Target, the actinomycete Act minimal PKS acyl carrier protein: MITLTITDFGRIVESCVGTGNVAALDTAALDTEFADLGIDSLAVYEIVTRLQDELGVRISDDEIERLTTPRALIAFVNEGLAADV

Starting antibody Fv: VH: QVQLQESGPGLVEPSGTLSLTCAVSGGSIEPGDVYTWVRQTPGTGLEWIGEILDETKPAYNPSLKSRVTISVDKSKNQFSLKLSSVIAADTAAYYCARYYELDPDYLYWGQGTLVTVSS VL: DIQMTQSPSSLSASVGDRVSITCRASQNIGAWFNWYQQKPGKAPKLLINAASSLLSGVPSRVSGSGSGTDFTLTISSLQSEDFATYYCQQYLRNPLTFGQGTKVEIK

The two are predicted to dock like this:
Amino acid sequence: MITLTITDFGRIVESCVGTGNVAALDTAALDTEFADLGIDSLAVYEIVTRLQDELGVRISDDEIERLTTPRALIAFVNEGLAADV
Amino acid sequence: QVQLQESGPGLVEPSGTLSLTCAVSGGSIEPGDVYTWVRQTPGTGLEWIGEILDETKPAYNPSLKSRVTISVDKSKNQFSLKLSSVIAADTAAYYCARYYELDPDYLYWGQGTLVTVSS
Amino acid sequence: DIQMTQSPSSLSASVGDRVSITCRASQNIGAWFNWYQQKPGKAPKLLINAASSLLSGVPSRVSGSGSGTDFTLTISSLQSEDFATYYCQQYLRNPLTFGQGTKVEIK
């Protein structure tokens, strides 16, 4: 319910890297490193910026470096959303 | 296929504790999933009660936060709702729900259970 | 709290009709918005996530649109299984809040 889903995350990724530039994210992609999905470090920073702007969460540069998969980033964001209550 | 079923007393006395359990079958409770309680009345409609993320991170509706606890019992493959100090306005149909794999296609609901607060 | 206001509160329609239901959020919620369908005695069923993304098994006659504060659910050709109550929901901020519902009844 208060939860960033893979559909939400895929929408954000597509807005940052453009339609068709990265394969559609599914549950199998959750544990694939961003680099192996074709999402470079600059794109990851753009995705993180969008998530911070839309959701009001904070993700430090240190966290960005260690959150190397969609699952890790989504989980970190969802922990932040739960904590805001 | 994953199925959820609420259980617990259908009648609770005023000032008592409403206690419901949601049994998960066809799959196991996993870290990273979200376990949710929602209630519904004709007067207030659908009301989100709260949820628990990663078995340890609850988030509660501020209107209920002082009286509500959501918890997970992994060994029984269940999650639960406790609402203390109940009043007549807590009479509702109570639903449990689960997001599995962070995929909205894997949002599963229980069938709902009516709880009446009456003496 | 973010208030969700649905319109209309009820409507009567016949099979084959096109219907639209609107929902307005009291503040900008981007696309952090769901549509649910509920039939009597049943749990709500998620139809649309993220304002416009249909769940698997939802027929293509159902669509969602909007972003920010104004959202629309459209059923292009109403079928017998579409007579239900529909709820909007925001999931940007705690507490999660629902609209009061729109009952779609058979004429």

The site centered on the target's N-terminal segment, Met1 to Thr5, and the helix that follows, including Ile6, Asp8 and Arg11. Around these lay Leu30, Glu54, Leu55 and the C-terminal stretch ending at Val85.

Antibody residues are marked HC (heavy chain) or LC (light chain) and numbered sequentially along each chain; unmarked residues belong to the target. All structures and outcomes were computed, and none was confirmed by experiment. Each variant was built on, and compared with, the best design so far, the incumbent.

## Variant 1

HC Glu51Phe/Asp54Arg/Ala59Ile, all in CDR-H2, was predicted to be very harmful. HC Glu51 had rested against Met1 and hydrogen-bonded to the Ile2 backbone, a bond phenylalanine's side chain cannot make. HC Ala59 had touched Val85. Arginine might have relieved the repulsion between HC Asp54 and Glu79, but the complex could not be reliably modelled.

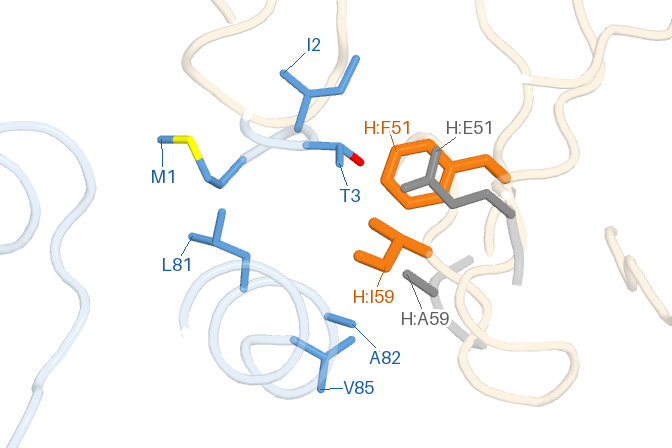
HC Glu51Phe/Ala59Ile near Met1, Ile2 and Val85, with old side chains gray, new ones orange and target residues blue. Here and below, any dashes link polar atoms that lie close in one sampled model; only those that persist from model to model count as bonds in the text.

## Variant 2

HC Thr56Gly with LC Gly30Tyr gave a predicted gain and became the incumbent. HC position 56, in CDR-H2, made no lasting contact in either form. In CDR-L1, tyrosine reached Glu54 where glycine had offered nothing. That added surface was the likelier cause, though neither mutation was tested alone.

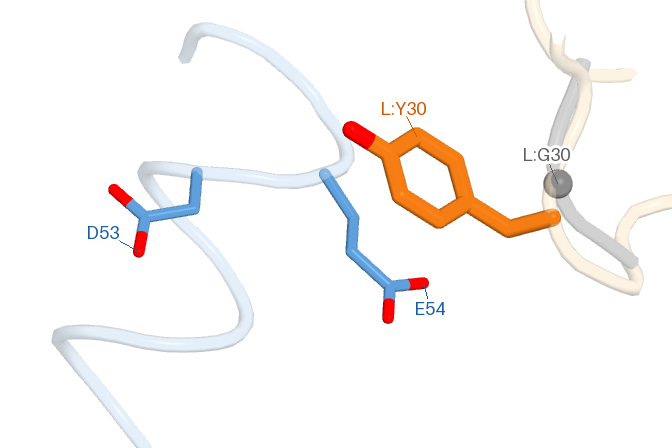
LC Gly30Tyr beside Asp53 and Glu54.

## Variant 3

HC Lys57Asn/Asp103His with LC Trp32Phe was predicted to weaken binding sharply. Both HC residues had only grazed the target, whereas LC Trp32 had covered Met1, Leu4, Asp8 and Leu55 and hydrogen-bonded to Glu54. Phenylalanine lacks that donor, a plausible cost, although no dependable structure emerged.

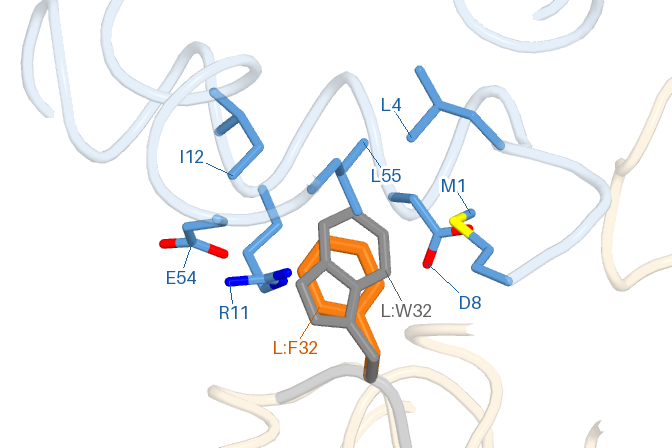
LC Trp32Phe near Asp8, Glu54 and Leu55, overlaid on the earlier pose.

## Variant 4

A large predicted loss followed HC Glu51Arg/Tyr99Phe/Leu102Ala with LC Leu96Trp. In CDR-H3, HC Tyr99 had touched Thr3, and HC Leu102 had lain against Leu30 and Ile74, hydrophobic partners that alanine would struggle to reach. The other mutations reversed a charge beside Ile2 and added bulk beside Met1. The variant's placement was uncertain, so blame could not be assigned.

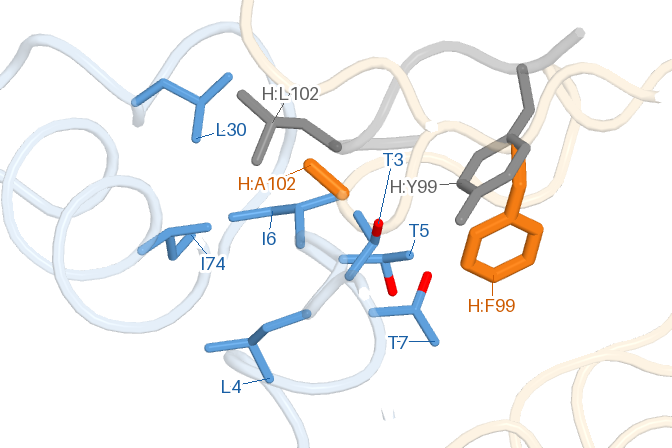
HC Leu102Ala/Tyr99Phe near Thr3, Leu30 and Ile74, overlaid on the earlier pose.

## Variant 5

LC Asn49Glu/Tyr91Phe/Leu92Gln/Leu96Phe was predicted to be strongly harmful. In CDR-L3, LC Tyr91 and LC Leu92 had made backbone hydrogen bonds with Met1, and the tyrosine had also bonded to Asp8. Removing its hydroxyl, while putting an acid at framework position 49 near that same aspartate, may have been costly. No credible pose was available to check this.

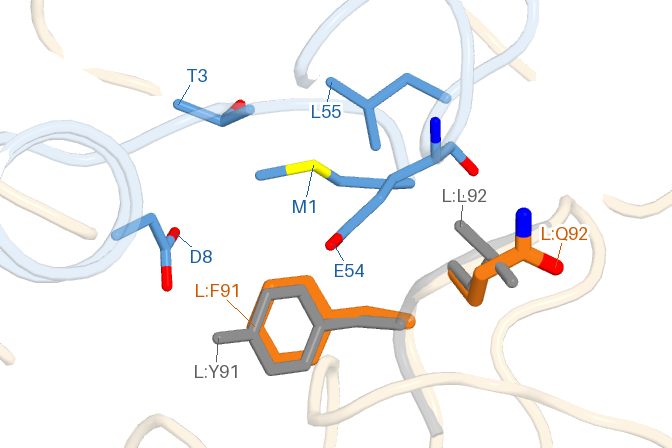
LC Tyr91Phe/Leu92Gln near Met1, Asp8 and Leu55, overlaid on the earlier pose.

## Variant 6

HC Glu51Asp/Leu102Asp/Asp103Leu with LC Tyr91Asp brought a steep predicted loss. Again the binding mode was unresolved. Judging from the incumbent, one new carboxylate would have faced hydrophobic Leu30 and Ile74, and another would have replaced the hydrogen-bond donor to Asp8 with a like charge.

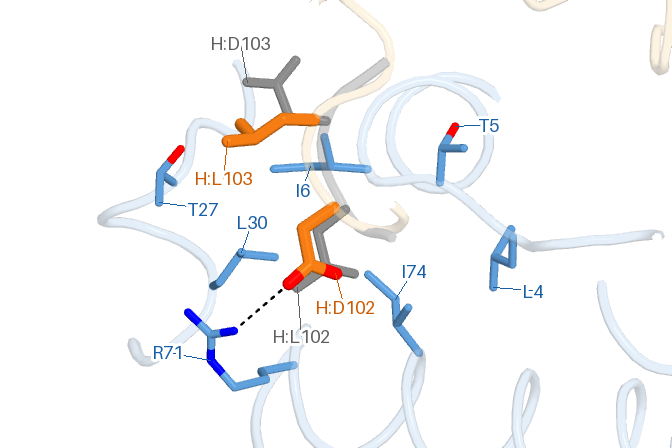
HC Leu102Asp/Asp103Leu near Thr27, Leu30 and Ile74.

## Variant 7

HC Glu51Thr/Leu102Phe with LC Tyr30Trp/Tyr91Glu was predicted to weaken binding greatly. Glutamate at LC position 91 could likewise have repelled Asp8, and larger rings replaced the residues touching Leu30, Ile74 and Glu54. Without a trustworthy structure, repulsion and crowding remained conjectures.

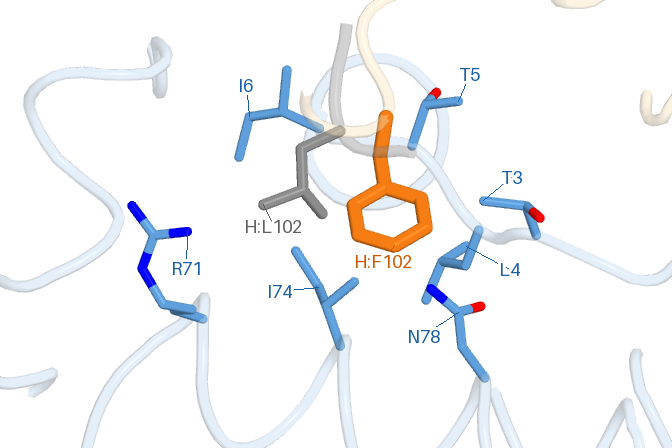
HC Leu102Phe near Ile6 and Ile74, overlaid on the earlier pose.

## Variant 8

For HC Glu101Asp/Pro104Arg with LC Tyr91Phe/Leu92Phe, the predicted loss was large. HC Glu101 had touched Thr3, and HC Pro104 had sat against Thr5 and Thr7. Replacing proline may have loosened CDR-H3, while LC position 91 again lost its hydroxyl for Asp8. This variant also could not be placed with confidence.

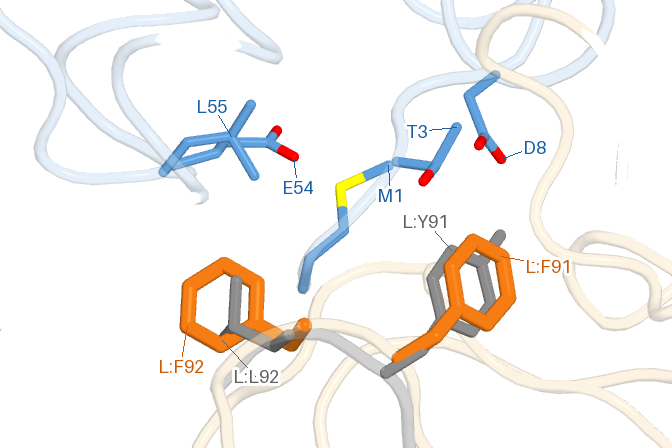
LC Tyr91Phe/Leu92Phe near Met1, Asp8 and Leu55, overlaid on the earlier pose.

## Variant 9

HC Tyr100Met/Glu101Gln with LC Ala31Gly was predicted to strengthen binding greatly, and all three mutations were carried forward. In CDR-H3, methionine gave up tyrosine's faint contacts with Leu30 and Arg71, while glutamine stayed against Thr3. LC Gly31 drew back from Arg11. Elsewhere, HC Glu51 and LC Asn94 gained hydrogen bonds to the Met1 backbone. Shedding a negative charge may have suited this acidic target, but the local contacts did not explain so large a gain.

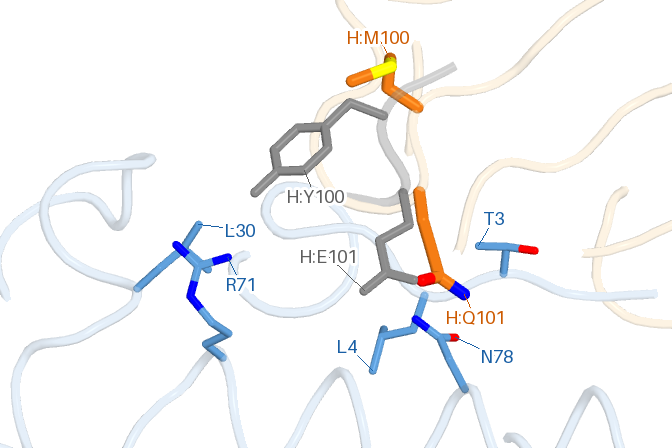
HC Glu101Gln/Tyr100Met near Thr3, Leu30 and Arg71.

## Variant 10

LC Asn49Leu/Leu92Asn was predicted to be harmful. The new leucine settled against Thr5 and Thr7, and the new asparagine bonded to the Glu54 backbone, where the old residues had made only light contact. However, HC Pro104 lost Thr7 and LC Ala50 lost Arg11. The local additions may have come at their neighbors' expense.

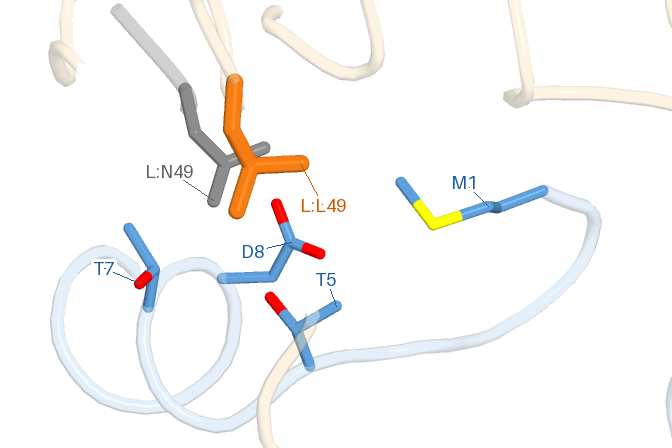
LC Asn49Leu near Thr5, Thr7 and Asp8.

## Variant 11

HC Glu51Leu with LC Ala50Ser/Leu92Tyr produced a predicted loss. In CDR-L2, serine exchanged alanine's contacts with Thr7 and Arg11 for hydrogen bonds to Asp8 and Arg11, and LC Tyr92 bonded to the Glu54 backbone. HC Leu51 touched Ile2, but both it and LC Asn94 lacked the earlier bonds to Met1. The new polar contacts apparently did not repay that weaker hold on the terminus.

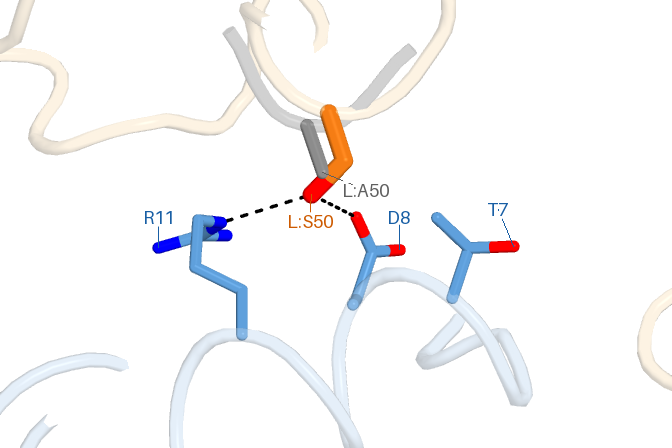
LC Ala50Ser beside Thr7, Asp8 and Arg11.

## Variant 12

LC Gly31Ala/Trp32Phe, both in CDR-L1, was predicted to weaken binding. Alanine regained Arg11. Phenylalanine kept Asp8 and Leu55 but lost Ile2, Leu4 and the hydrogen bond to Glu54. CDR-H3 also rearranged its contacts, losing the backbone bond to Ile6. The missing donor was a reasonable suspect, though the mutation was not isolated.

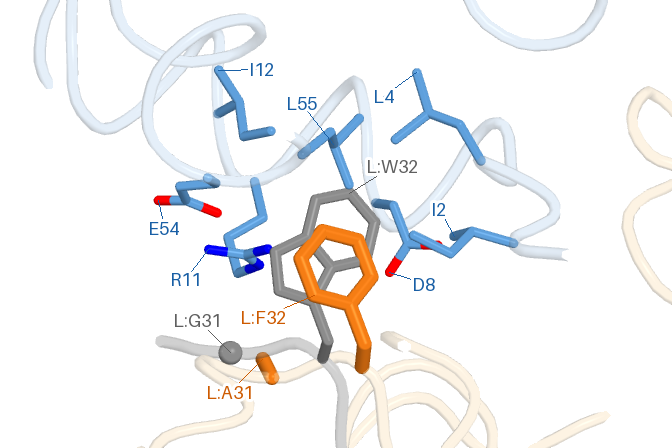
LC Trp32Phe/Gly31Ala near Asp8, Arg11, Glu54 and Leu55.

## Variant 13

HC Pro58Ala/Leu102Ile with LC Trp32Tyr/Leu96Ala was predicted to be helpful and became the incumbent. LC Tyr32 kept the hydrogen bond to Glu54 while lying against Met1, Asp8 and Leu55, suggesting that a smaller ring sufficed if it carried a donor. HC Ile102 touched Leu30 instead of Ile74 and lacked leucine's backbone bond to Ile6. Both alanines were peripheral. Meanwhile HC Val34, HC Glu51 and HC Leu53 closed around Ile2. The credit could not be divided among the mutations.

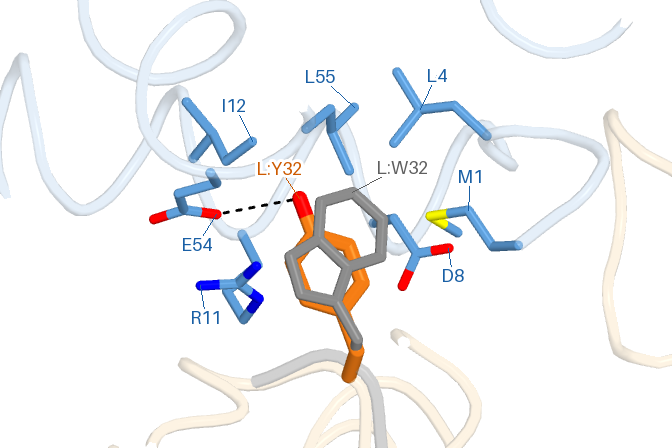
LC Trp32Tyr near Met1, Asp8, Glu54 and Leu55.

## Variant 14

HC Lys57Phe with LC Tyr30Asn/Tyr32Trp led to a large predicted loss. HC Lys57 had bonded to the Ala82 backbone and lain along Val85, and phenylalanine has no side-chain donor. LC position 30 lost the ring that touched Glu54. Since tryptophan had served earlier at LC position 32, the other mutations seemed likelier causes, but the pose was too uncertain to tell.

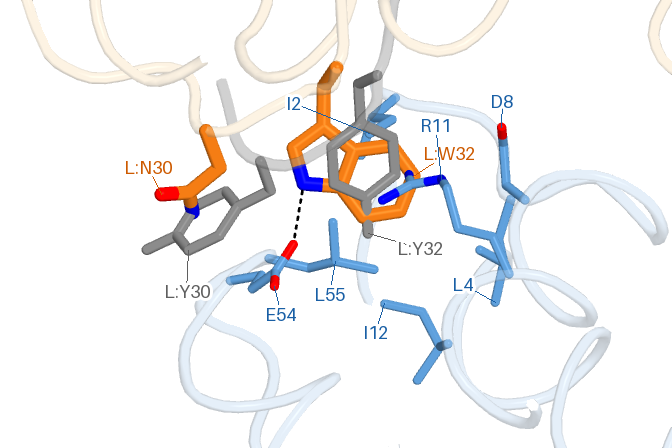
LC Tyr32Trp/Tyr30Asn near Asp8, Glu54 and Leu55.

## Variant 15

HC Glu51Lys/Ile102Val/Asp103Glu with LC Tyr91Trp was predicted to be very harmful. Tryptophan spread across Ile2, Thr3, Thr5 and Asp8 but lost tyrosine's hydrogen bond to Asp8. HC Lys51 bonded to the Met1 backbone, HC Val102 kept Leu30, and HC Glu103 stayed clear of the target. HC Leu53 lost Ile2, and HC Lys57 lost its Ala82 bond. Broader contact seemingly could not replace these specific interactions.

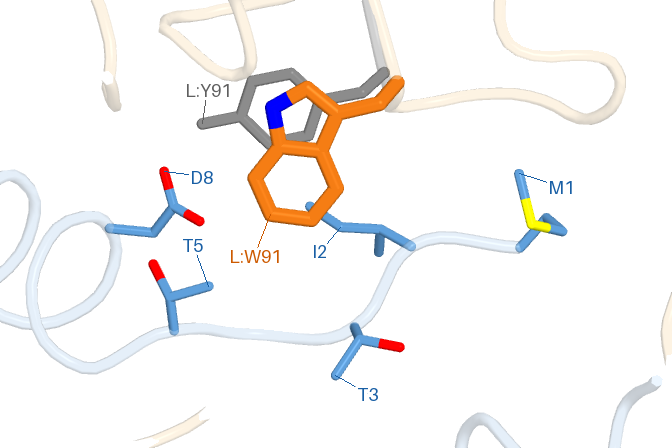
LC Tyr91Trp near Ile2, Thr3, Thr5 and Asp8.

## Variant 16

A marked predicted loss came with HC Leu53Val and LC Asn49Ile/Leu92Phe. LC Ile49 pressed closer to Thr7, but LC Phe92 lacked leucine's backbone bond to Met1. HC Val53 touched Met1 instead of Ile2, which also slipped from HC Val34 and HC Glu51. The target's terminus appeared to have shifted, and new bonds to Met1 elsewhere did not compensate.

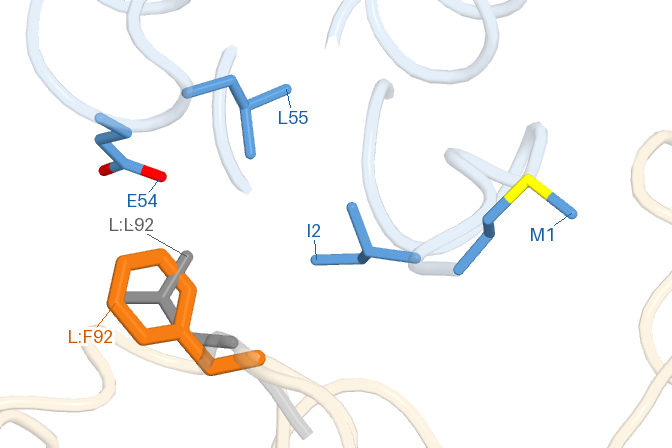
LC Leu92Phe near Met1, Ile2, Glu54 and Leu55.

## Variant 17

HC Val34Leu with LC Ala50Val/Leu92Asp was predicted to weaken binding severely. In CDR-H1, leucine kept valine's contacts with Ile2 and Thr3, and LC Val50 pressed more firmly on Thr7, Asp8 and Arg11. LC Asp92 lost the backbone bond to Met1 and brought a negative charge near Glu54, perhaps the main cost.

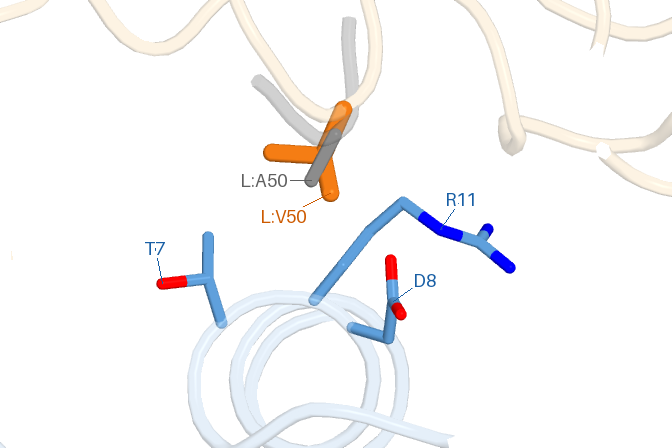
LC Ala50Val beside Thr7, Asp8 and Arg11.

## The resulting design

Variant 13 was the best overall, with a confidently modelled interface and a large predicted gain over the start. It carried HC Thr56Gly/Pro58Ala/Tyr100Met/Glu101Gln/Leu102Ile and LC Gly30Tyr/Ala31Gly/Trp32Tyr/Leu96Ala.

Final sequence: VH: QVQLQESGPGLVEPSGTLSLTCAVSGGSIEPGDVYTWVRQTPGTGLEWIGEILDEGKAAYNPSLKSRVTISVDKSKNQFSLKLSSVIAADTAAYYCARYMQIDPDYLYWGQGTLVTVSS VL: DIQMTQSPSSLSASVGDRVSITCRASQNIYGYFNWYQQKPGKAPKLLINAASSLLSGVPSRVSGSGSGTDFTLTISSLQSEDFATYYCQQYLRNPATFGQGTKVEIK

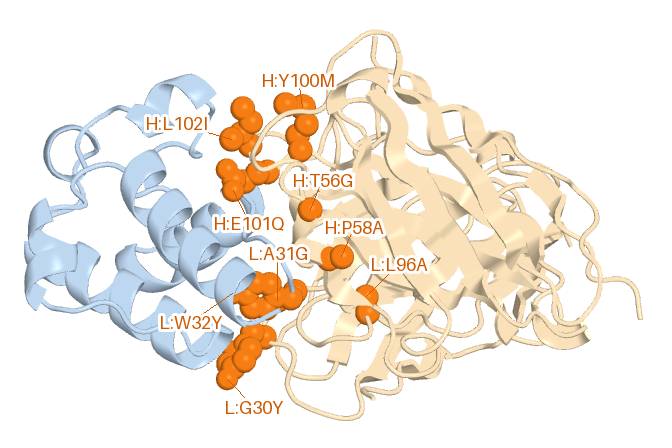
The final complex, with the target pale blue, the binder pale orange and side chains that differ from the start as orange spheres.

Because mutations always came in groups, the preferences at single positions remained inferences. The predictions favored holding the target's N-terminus between both chains, with HC Val34, HC Glu51 and HC Leu53 around Ile2 and the LC Leu92 backbone bonded to Met1. At the acidic patch they favored aromatic hydrogen-bond donors, LC Tyr91 for Asp8 and LC Tyr32 for Glu54, with LC Tyr30 alongside. CDR-H3 did best with neutral, polar HC Gln101, which bonded to Thr3 and, through its backbone, to Ile6, and with leucine or isoleucine at HC position 102 against Leu30. HC Lys57 supplied a long donor side chain for the Ala82 backbone.

The predictions disfavored acids facing Asp8, Glu54 or Leu30, phenylalanine in place of the aromatic donors, and every variant that replaced HC Glu51, LC Tyr91 or LC Leu92. Extra contact from LC positions 49 and 50 never accompanied a predicted gain, so the safer course was to preserve the fit around Met1, Ile2, Asp8 and Glu54.